Target, 7,8-dihydroneopterin aldolase from Actinomycetota: MMQGSDLIEVRGLKLRGRIGVTADERSQDQPLVISIAARLDTRAASTTDDLTATLDYEEVVRQISKIVSSEAYSLIETLADRIARTILEHAYVEDVWVRVAKPEAPLAEEVEEVAVEITRSREDLGPPR

Starting nanobody: QVQLQESGGGLVQAGGSLRLSCAVSGITGRVSAAYWYRQAPGKQRELVAIIYSIGFTFYADSAKGRFTISRDNTKNTVYLQMDNLKPEDTAVYYCNADYRGRDYWGQGTQVTVSS

Folding the sequences together gives this model.
């Protein structure tokens, strides 16, 4: 059995996005810190010598940036799920970990950040609904 | 102020086991990801294993089936259980962590596996 050992990691991608439960929060950009780890099965790439069969990390960064910039979100969980699903669309990605953090979360308590972490696999996606 | 301290290295005979520890101090909460690397004499440093805060793990091919990375969030400590050790596992093992977008390293602990 050949199981891919390749990992694509994007560590601490700093973006700005509109996110929050109120319309006021969604009207302005906030700093976001996004990390991902995607596990790949590279057997198909090595079998066909097809470089396009593996994950292009620059394209992943561009996709995350577009997801964050193109829409406003109420929940960071929704943003995290959207990022995970987009990464899983790449043919050889088996599962992915995504972390989305709001380092400047508007809370009364003194906190350093608010963050959501999720894991998704191909089996988690199911048919689109 | 963030510090990583490895321990648990030493001399062991082939087929034996060791458990490495990496204690993380100077933080509030926990690190988002922790890594074990190793560097053998004359070789480049290589990744051994990763654990993310939610428990998602990754192992290099050389470690699969023999090594287990784990964490104890109450102690802010990351472990590497190394079983069925071989002479080629001889290296300095380094703990590395990502905390709030910054990268921190321990000083390393020597593992020597004799035949």
């Amino acid at each position: 059995m050949m199981q891919g050992s390749d990992l694509i990691e994007v560590r601490g991608l700093k973006l700005r996005g509109r996110i929050g439960v109120t319309a006021d929060e969604r009207s302005q950009d906030q700093p976001l810190v996004i990390s991902i780890a995607a596990r790949l099965d590279t057997r198909a790439a090595s079998t066909t010598d097809d470089l396009t069969a593996t994950l292009d990390y620059e394209e992943v960064v561009r996709q995350i940036s577009k997801i964050v910039s193109s829409e406003a979100y109420s929940l960071i969980e929704t943003l995290a799920d959207r990022i995970a699903r987009t990464i899983l669309e790449h043919a050889y990605v088996e599962d992915v970990w995504v972390r989305v953090a709001k380092p400047e979360a508007p809370l009364a308590e003194e906190v350093e950040e608010v963050a959501v972490e999720i894991t998704r696999s191909r089996e988690d996606l199911g048919p689109p609904r | 102020q963030v510090q990583l301290q490895e321990s648990g290295g030493g001399l062991v005979q082939a087929g034996g086991s060791l458990r490495l520890s990496c204690a993380v101090s100077g933080i509030t909460g926990r690190v988002s990801a922790a890594y074990w690397y190793r560097q053998a004499p004359g070789k480049q440093r290589e990744l051994v294993a990763i654990i993310y805060s939610i428990g998602f793990t990754f192992y290099a091919d050389s470690a699969k089936g023999r090594f287990t990375i784990s964490r104890d969030n109450t102690k802010n400590t990351v472990y590497l259980q190394m079983d069925n050790l071989k002479p080629e596992d001889t290296a300095v093992y380094y703990c590395n962590a990502d905390y709030r977008g910054r990268d921190y390293w321990g000083q390393g602990t020597q593992v020597t596996v004799s035949s």

The site lay across the target's β-strands, where Leu7, Ala37 and Trp97 offered nonpolar surface among the charged Glu9, Arg39, Arg99 and Glu117. Target Arg11 and Glu112 sat in adjoining loops. Residues were numbered sequentially along each chain, without an antibody numbering scheme. All structures and binding outcomes were computed, and none was checked by experiment. Each candidate was built on the template, the best design up to that point.

The first candidate carried Tyr52Leu in CDR2, where the tyrosine hydrogen-bonded to target Glu9 and rested against target Ala37 and Trp97. The predicted effect on binding was unfavorable, and the template stayed. The variant could not be placed reliably on the target. Leucine probably lacked the reach and flat face of the ring, and it had no hydroxyl to offer the glutamate.

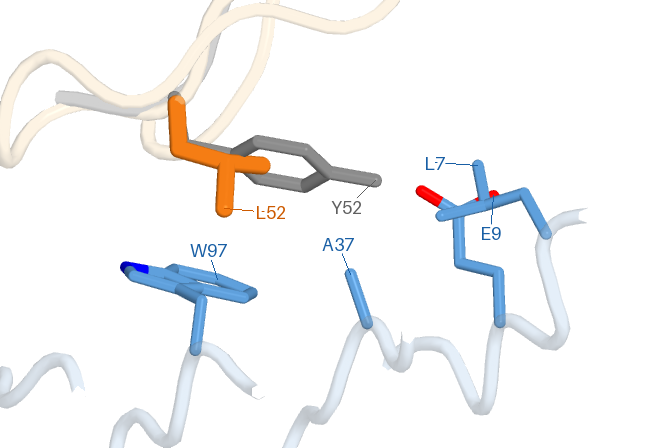
Tyr52Leu laid onto the template's pose, with the old side chain gray, the new one orange, and target Leu7, Glu9, Ala37 and Trp97 blue. These views use one predicted model apiece and draw its polar contacts as dashes; a bond that most other predictions lack is treated as absent in the text.

Ser32Thr in CDR1 came with Ile54Leu in CDR2. The serine had touched target Arg99, and the isoleucine target Glu117. With both mutations, the binder was predicted to bind more tightly, and it became the template. Thr32 lay against target Trp97, while Leu54 spread along target Glu117, Ile118 and Thr119. An added methyl and a branch point farther from the backbone plausibly improved the fit to the strands, though neither mutation was tested alone.

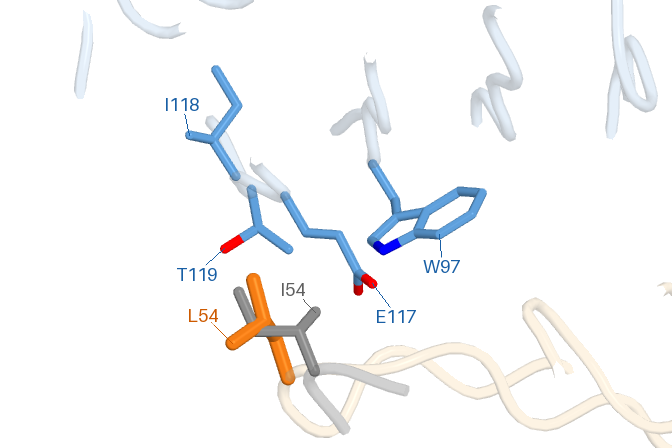
Ile54Leu with target Trp97, Glu117, Ile118 and Thr119.

The next candidate combined Phe58Val in CDR2 with Tyr99Trp in CDR3. The phenylalanine had covered target Asp6 and Leu7, while the tyrosine only grazed target Glu112. Relative to the template, this was a far poorer predicted binder, and it was dropped. No dependable pose emerged. Valine may have been too short to replace the ring, although the bulkier tryptophan could also have interfered.

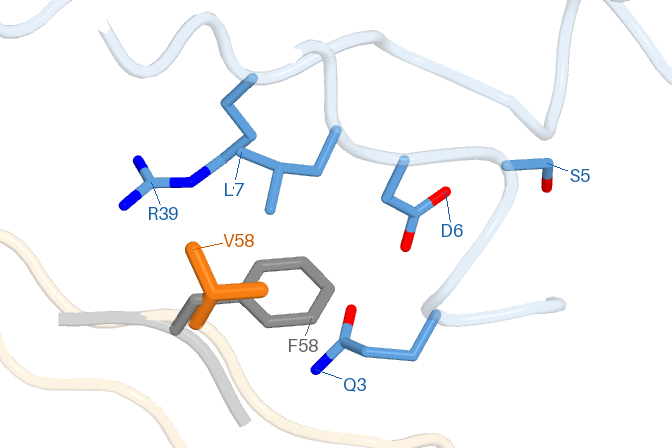
Phe58Val with target Gln3, Ser5, Asp6, Leu7 and Arg39.

Asp103Arg reversed the charge of a CDR3 residue in marginal contact with target Arg11. The candidate ranked alongside the template in predicted binding and was not adopted. Arg103 found no lasting partner. Binder Asp98 gained a salt bridge to target Arg11, while binder Tyr35 lost its hold on that arginine and binder Thr28 lost its hydrogen bond to target Glu112. These shifts may have offset one another, or simply mattered little.

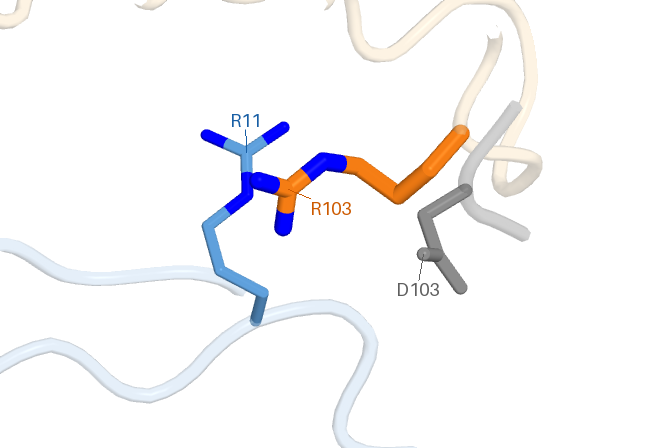
Asp103Arg with target Arg11.

Ser53Leu in CDR2 was paired with Asp98Asn in CDR3. The serine had hydrogen-bonded to target Glu117, and the aspartate had brushed target Arg11. The modelled complex appeared far less stable than the template's, so neither mutation was kept. Leu53 still touched target Glu117 but without the hydrogen bond, and Asn98 made no persistent contact. Binder Arg100 gained a hydrogen bond to the backbone of target Glu112. Replacing a hydroxyl with hydrocarbon beside a carboxylate was the likelier cost, though the two mutations were not separated.

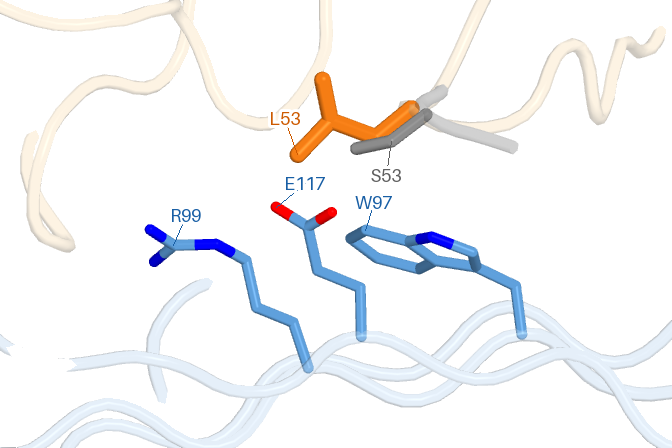
Ser53Leu with target Trp97, Arg99 and Glu117.

Phe56Leu replaced a CDR2 ring that lay across target Ala37, Arg39, Asp95, Val96, Trp97 and Thr119. By the model's reckoning, the variant was a much weaker binder than the template, and it was discarded. Its position on the target was uncertain. Since leucine is also hydrophobic, the result suggested that this patch needed the breadth and flatness of an aromatic ring.

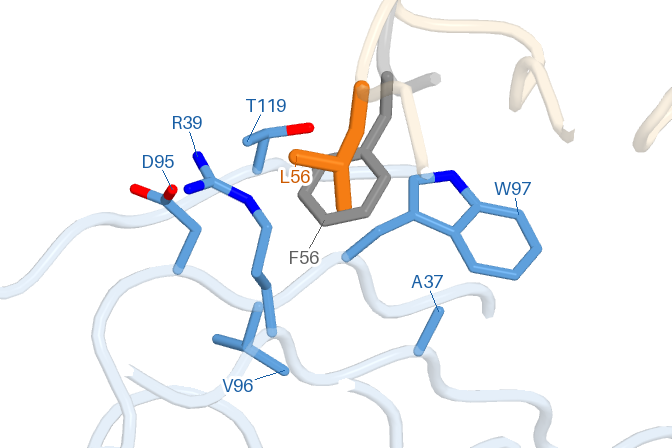
Phe56Leu with target Ala37, Arg39, Asp95, Val96, Trp97 and Thr119.

Tyr52Ile exchanged the tyrosine that bonded to target Glu9 and leaned on target Ala37 and Trp97 for a β-branched side chain. The computed effect on binding was strongly unfavorable, leaving the template unchanged. No trustworthy pose was found. Like leucine at this position, isoleucine had neither ring nor hydroxyl, which probably explained the loss.

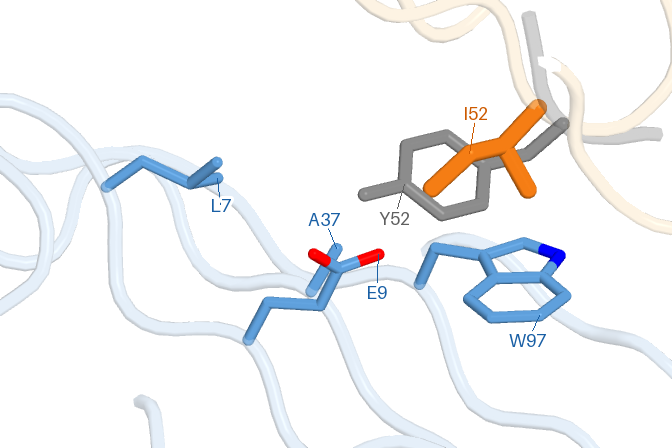
Tyr52Ile with target Leu7, Glu9, Ala37 and Trp97.

Ser53Thr added a methyl to the CDR2 residue that hydrogen-bonded to target Glu117. With this mutation, the binder appeared in the model to hold the target more tightly, and it became the template. Thr53 kept that bond, packed against the same glutamate and also hydrogen-bonded to target Trp97. Unlike leucine, threonine seemed to fill space without giving up the hydroxyl that these polar neighbors favored.

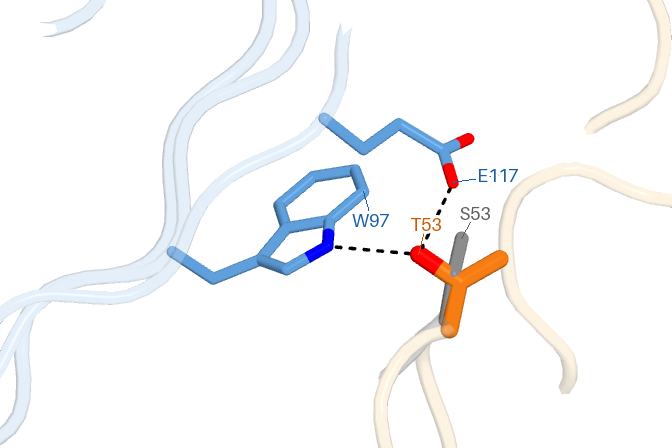
Ser53Thr with target Trp97 and Glu117.

Thr32Lys changed the CDR1 residue resting on target Trp97. Relative to the template, it made a far poorer binder in the prediction and was set aside. The variant had no well-defined placement. A long, positive side chain may have been hard to accommodate where serine and threonine had fitted, particularly near target Arg99.

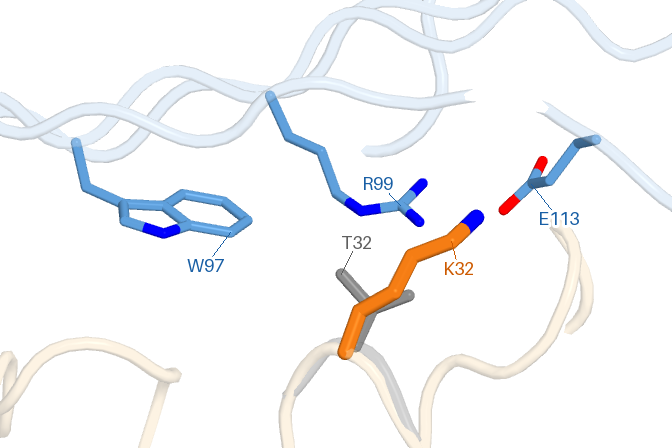
Thr32Lys with target Trp97, Arg99 and Glu113.

Tyr52Leu was then combined with Asn96Pro in CDR3. The tyrosine still engaged target Glu9, Ala37 and Trp97, whereas the asparagine scarcely reached target Arg11. The candidate ranked far below the template in predicted binding and was dropped. No reliable contacts could be read. Tyr52Leu had already been unfavorable alone, and proline may have added to the cost by constraining the backbone at the base of CDR3.

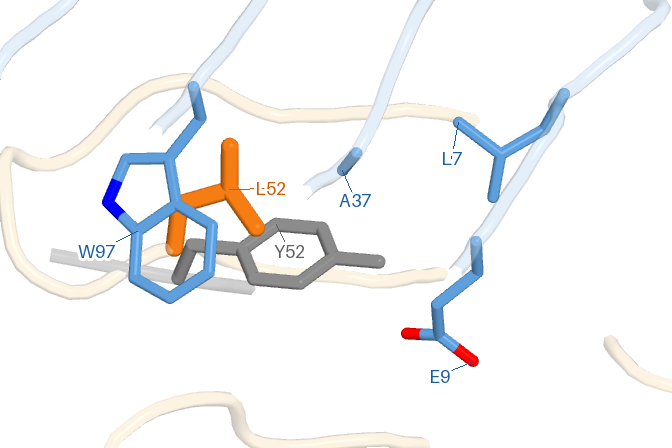
Tyr52Leu laid onto the template's pose, with target Leu7, Glu9, Ala37 and Trp97.

Phe56Glu put a carboxylate in place of the ring contacting target Arg39, Asp95, Val96, Trp97 and Thr119. The computed complex appeared much less stable than the template's, and the phenylalanine stayed. The model reached no firm pose. Although target Arg39 offered a possible charge partner, glutamate probably sacrificed too much packing and may have been repelled by target Asp95.

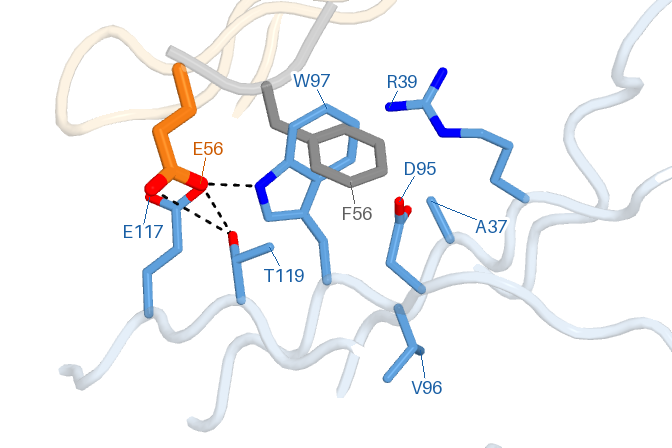
Phe56Glu with target Ala37, Arg39, Asp95, Val96, Trp97, Glu117 and Thr119.

Tyr52Phe and Phe58Asp came together in CDR2. The tyrosine had bonded to target Glu9 and touched target Ala37 and Trp97, while the phenylalanine had lain over target Asp6 and Leu7. The model judged the variant a much weaker binder than the template, and it was not kept. Its pose was unresolved. Position 52 had lost its hydroxyl, and position 58 had traded a ring for negative charge near target Asp6. Either could have been responsible, so the value of the hydroxyl alone remained unknown.

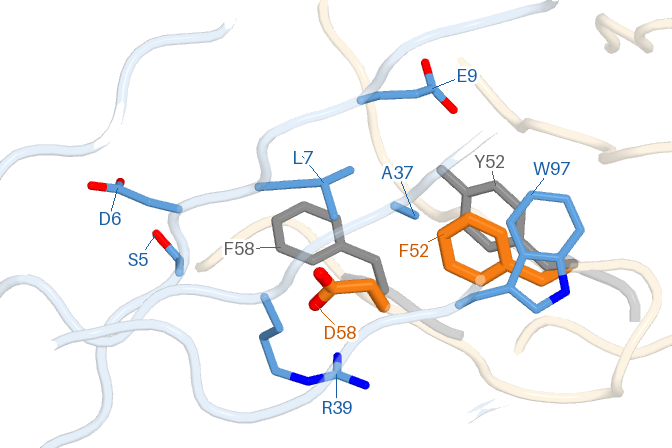
Tyr52Phe and Phe58Asp laid onto the template's pose, with target Ser5, Asp6, Leu7, Glu9, Ala37, Arg39 and Trp97.

Asn96Tyr enlarged a CDR3 residue that made only glancing contact with target Arg11. The predicted effect on binding was favorable, and the candidate became the template. Tyr96 both hydrogen-bonded to that arginine and lay against it, and binder Asp98 formed a salt bridge with it too. Tyrosine likely spanned a gap that asparagine could not, offering a ring well suited to an arginine side chain.

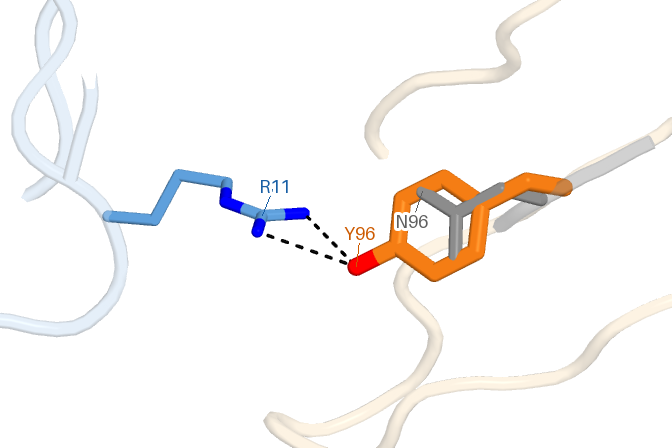
Asn96Tyr with target Arg11.

Leu54Val was tried with Tyr99Asn. The leucine had run along target Glu117, Ile118 and Thr119, and the tyrosine had skimmed target Glu112. With these mutations, the binder was expected to bind less tightly, so the template stood. Val54 reached only target Glu117, and Asn99 held no stable contact. Also lost were the salt bridge from binder Arg30 to target Glu117, the packing of binder Tyr52 against target Glu9, and the hydrogen bond from binder Thr53 to target Trp97. The shorter valine may have loosened its whole neighborhood, although Tyr99Asn could have contributed.

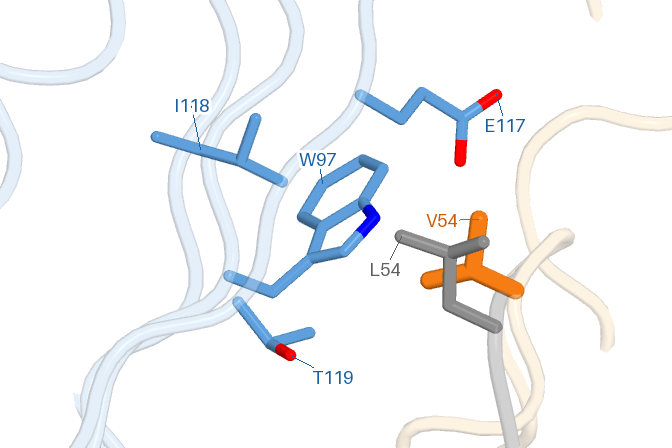
Leu54Val with target Trp97, Glu117, Ile118 and Thr119.

Asp98Tyr replaced the CDR3 aspartate that now touched target Arg11 and formed a salt bridge with it. The prediction ranked the candidate level with the template, and the aspartate was retained. Tyr98 lay against the arginine without the charge pairing. Either the ring compensated or the salt bridge had been worth little.

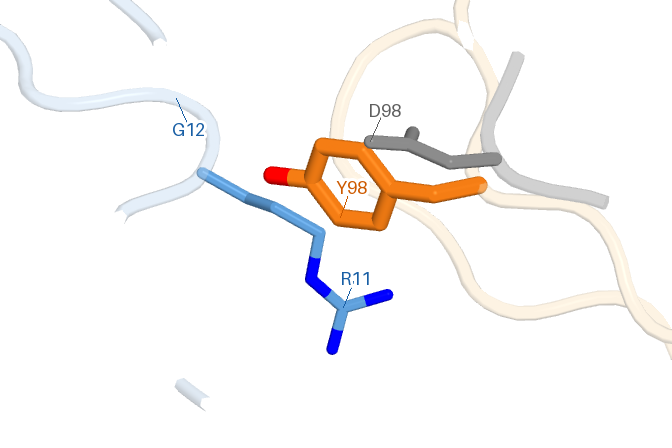
Asp98Tyr with target Arg11 and Gly12.

Gly55Asn in CDR2 accompanied Arg100Lys in CDR3. The glycine had no regular contact with the target, while the arginine lay against target Glu112 in a salt bridge. Carrying both mutations, the modelled complex appeared more stable, and this candidate became the template. Lys100 kept the salt bridge without the packing, Asn55 found no consistent partner, and binder Asp98 lost its contacts with target Arg11. The contacts did not explain the gain, and neither mutation could be credited separately.

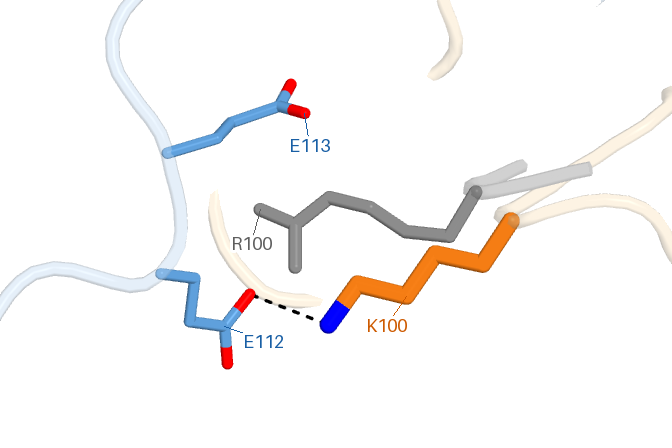
Arg100Lys with target Glu112 and Glu113.

Tyr35Asn in CDR1 was combined with Leu54Asp in CDR2. The tyrosine had touched and hydrogen-bonded to target Glu9, and the leucine had covered target Glu117, Ile118 and Thr119. By the model's estimate, the variant was a far weaker binder than the template, and it was discarded. Asn35 hydrogen-bonded to target Arg11 instead, Asp54 made no sustained contact, and binder Thr53 lost its bond to target Trp97. Binder Asp98 regained its salt bridge to target Arg11, and binder Lys100 settled against target Glu112. Repulsion between Asp54 and target Glu117, together with lost packing, was a plausible cause, though removing the tyrosine may also have mattered.

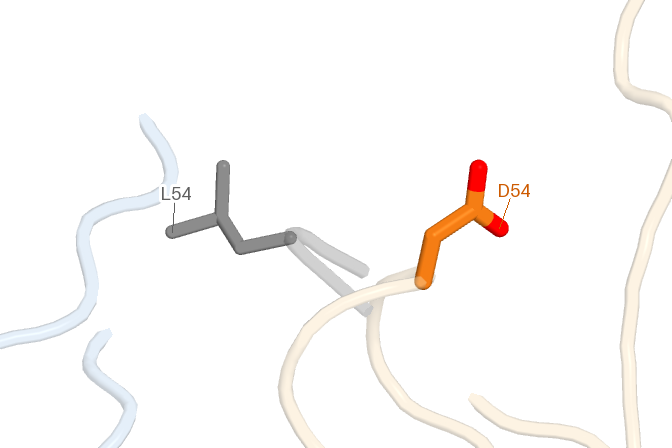
Leu54Asp, with the template laid onto the candidate's pose.

The best design overall carried Ser32Thr, Ser53Thr, Ile54Leu, Gly55Asn, Asn96Tyr and Arg100Lys. It ranked far above the starting nanobody in predicted binding, and its interface was modelled with confidence.

Final sequence: QVQLQESGGGLVQAGGSLRLSCAVSGITGRVTAAYWYRQAPGKQRELVAIIYTLNFTFYADSAKGRFTISRDNTKNTVYLQMDNLKPEDTAVYYCYADYKGRDYWGQGTQVTVSS

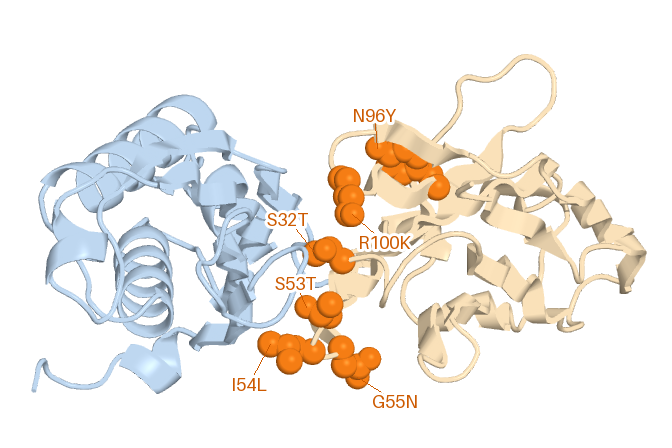
The whole final complex, with the target pale blue, the binder pale orange and the side chains that differ from the start as orange spheres.

Taken together, the predictions favored a binder anchored by CDR2 on the strands around target Trp97. The clearest preferences were for tyrosine at binder position 52, linking target Glu9 to the nonpolar surface, and for phenylalanine at 56, covering the patch between target Arg39 and Thr119. A small hydroxyl-bearing residue suited binder position 53, with threonine bonding to both target Trp97 and Glu117. Paired mutations suggested, less firmly, leucine at binder position 54 and a ring at 58 over target Asp6 and Leu7.

Around that core, the predictions favored a compact residue at binder position 32 and tyrosine at 96 against target Arg11. The best design also kept binder Tyr35 on target Glu9 and a positive charge at binder position 100 beside target Glu112, though neither was tested in isolation. Binder positions 98 and 103 each tolerated a substantial change. The predictions argued against aliphatic replacements for the CDR2 rings and against lysine at binder position 32. On the evidence of paired mutations they also disfavored leucine at 53 and a shorter side chain at 54, and every candidate that put an acid at binder position 54, 56 or 58 was predicted to bind far less well.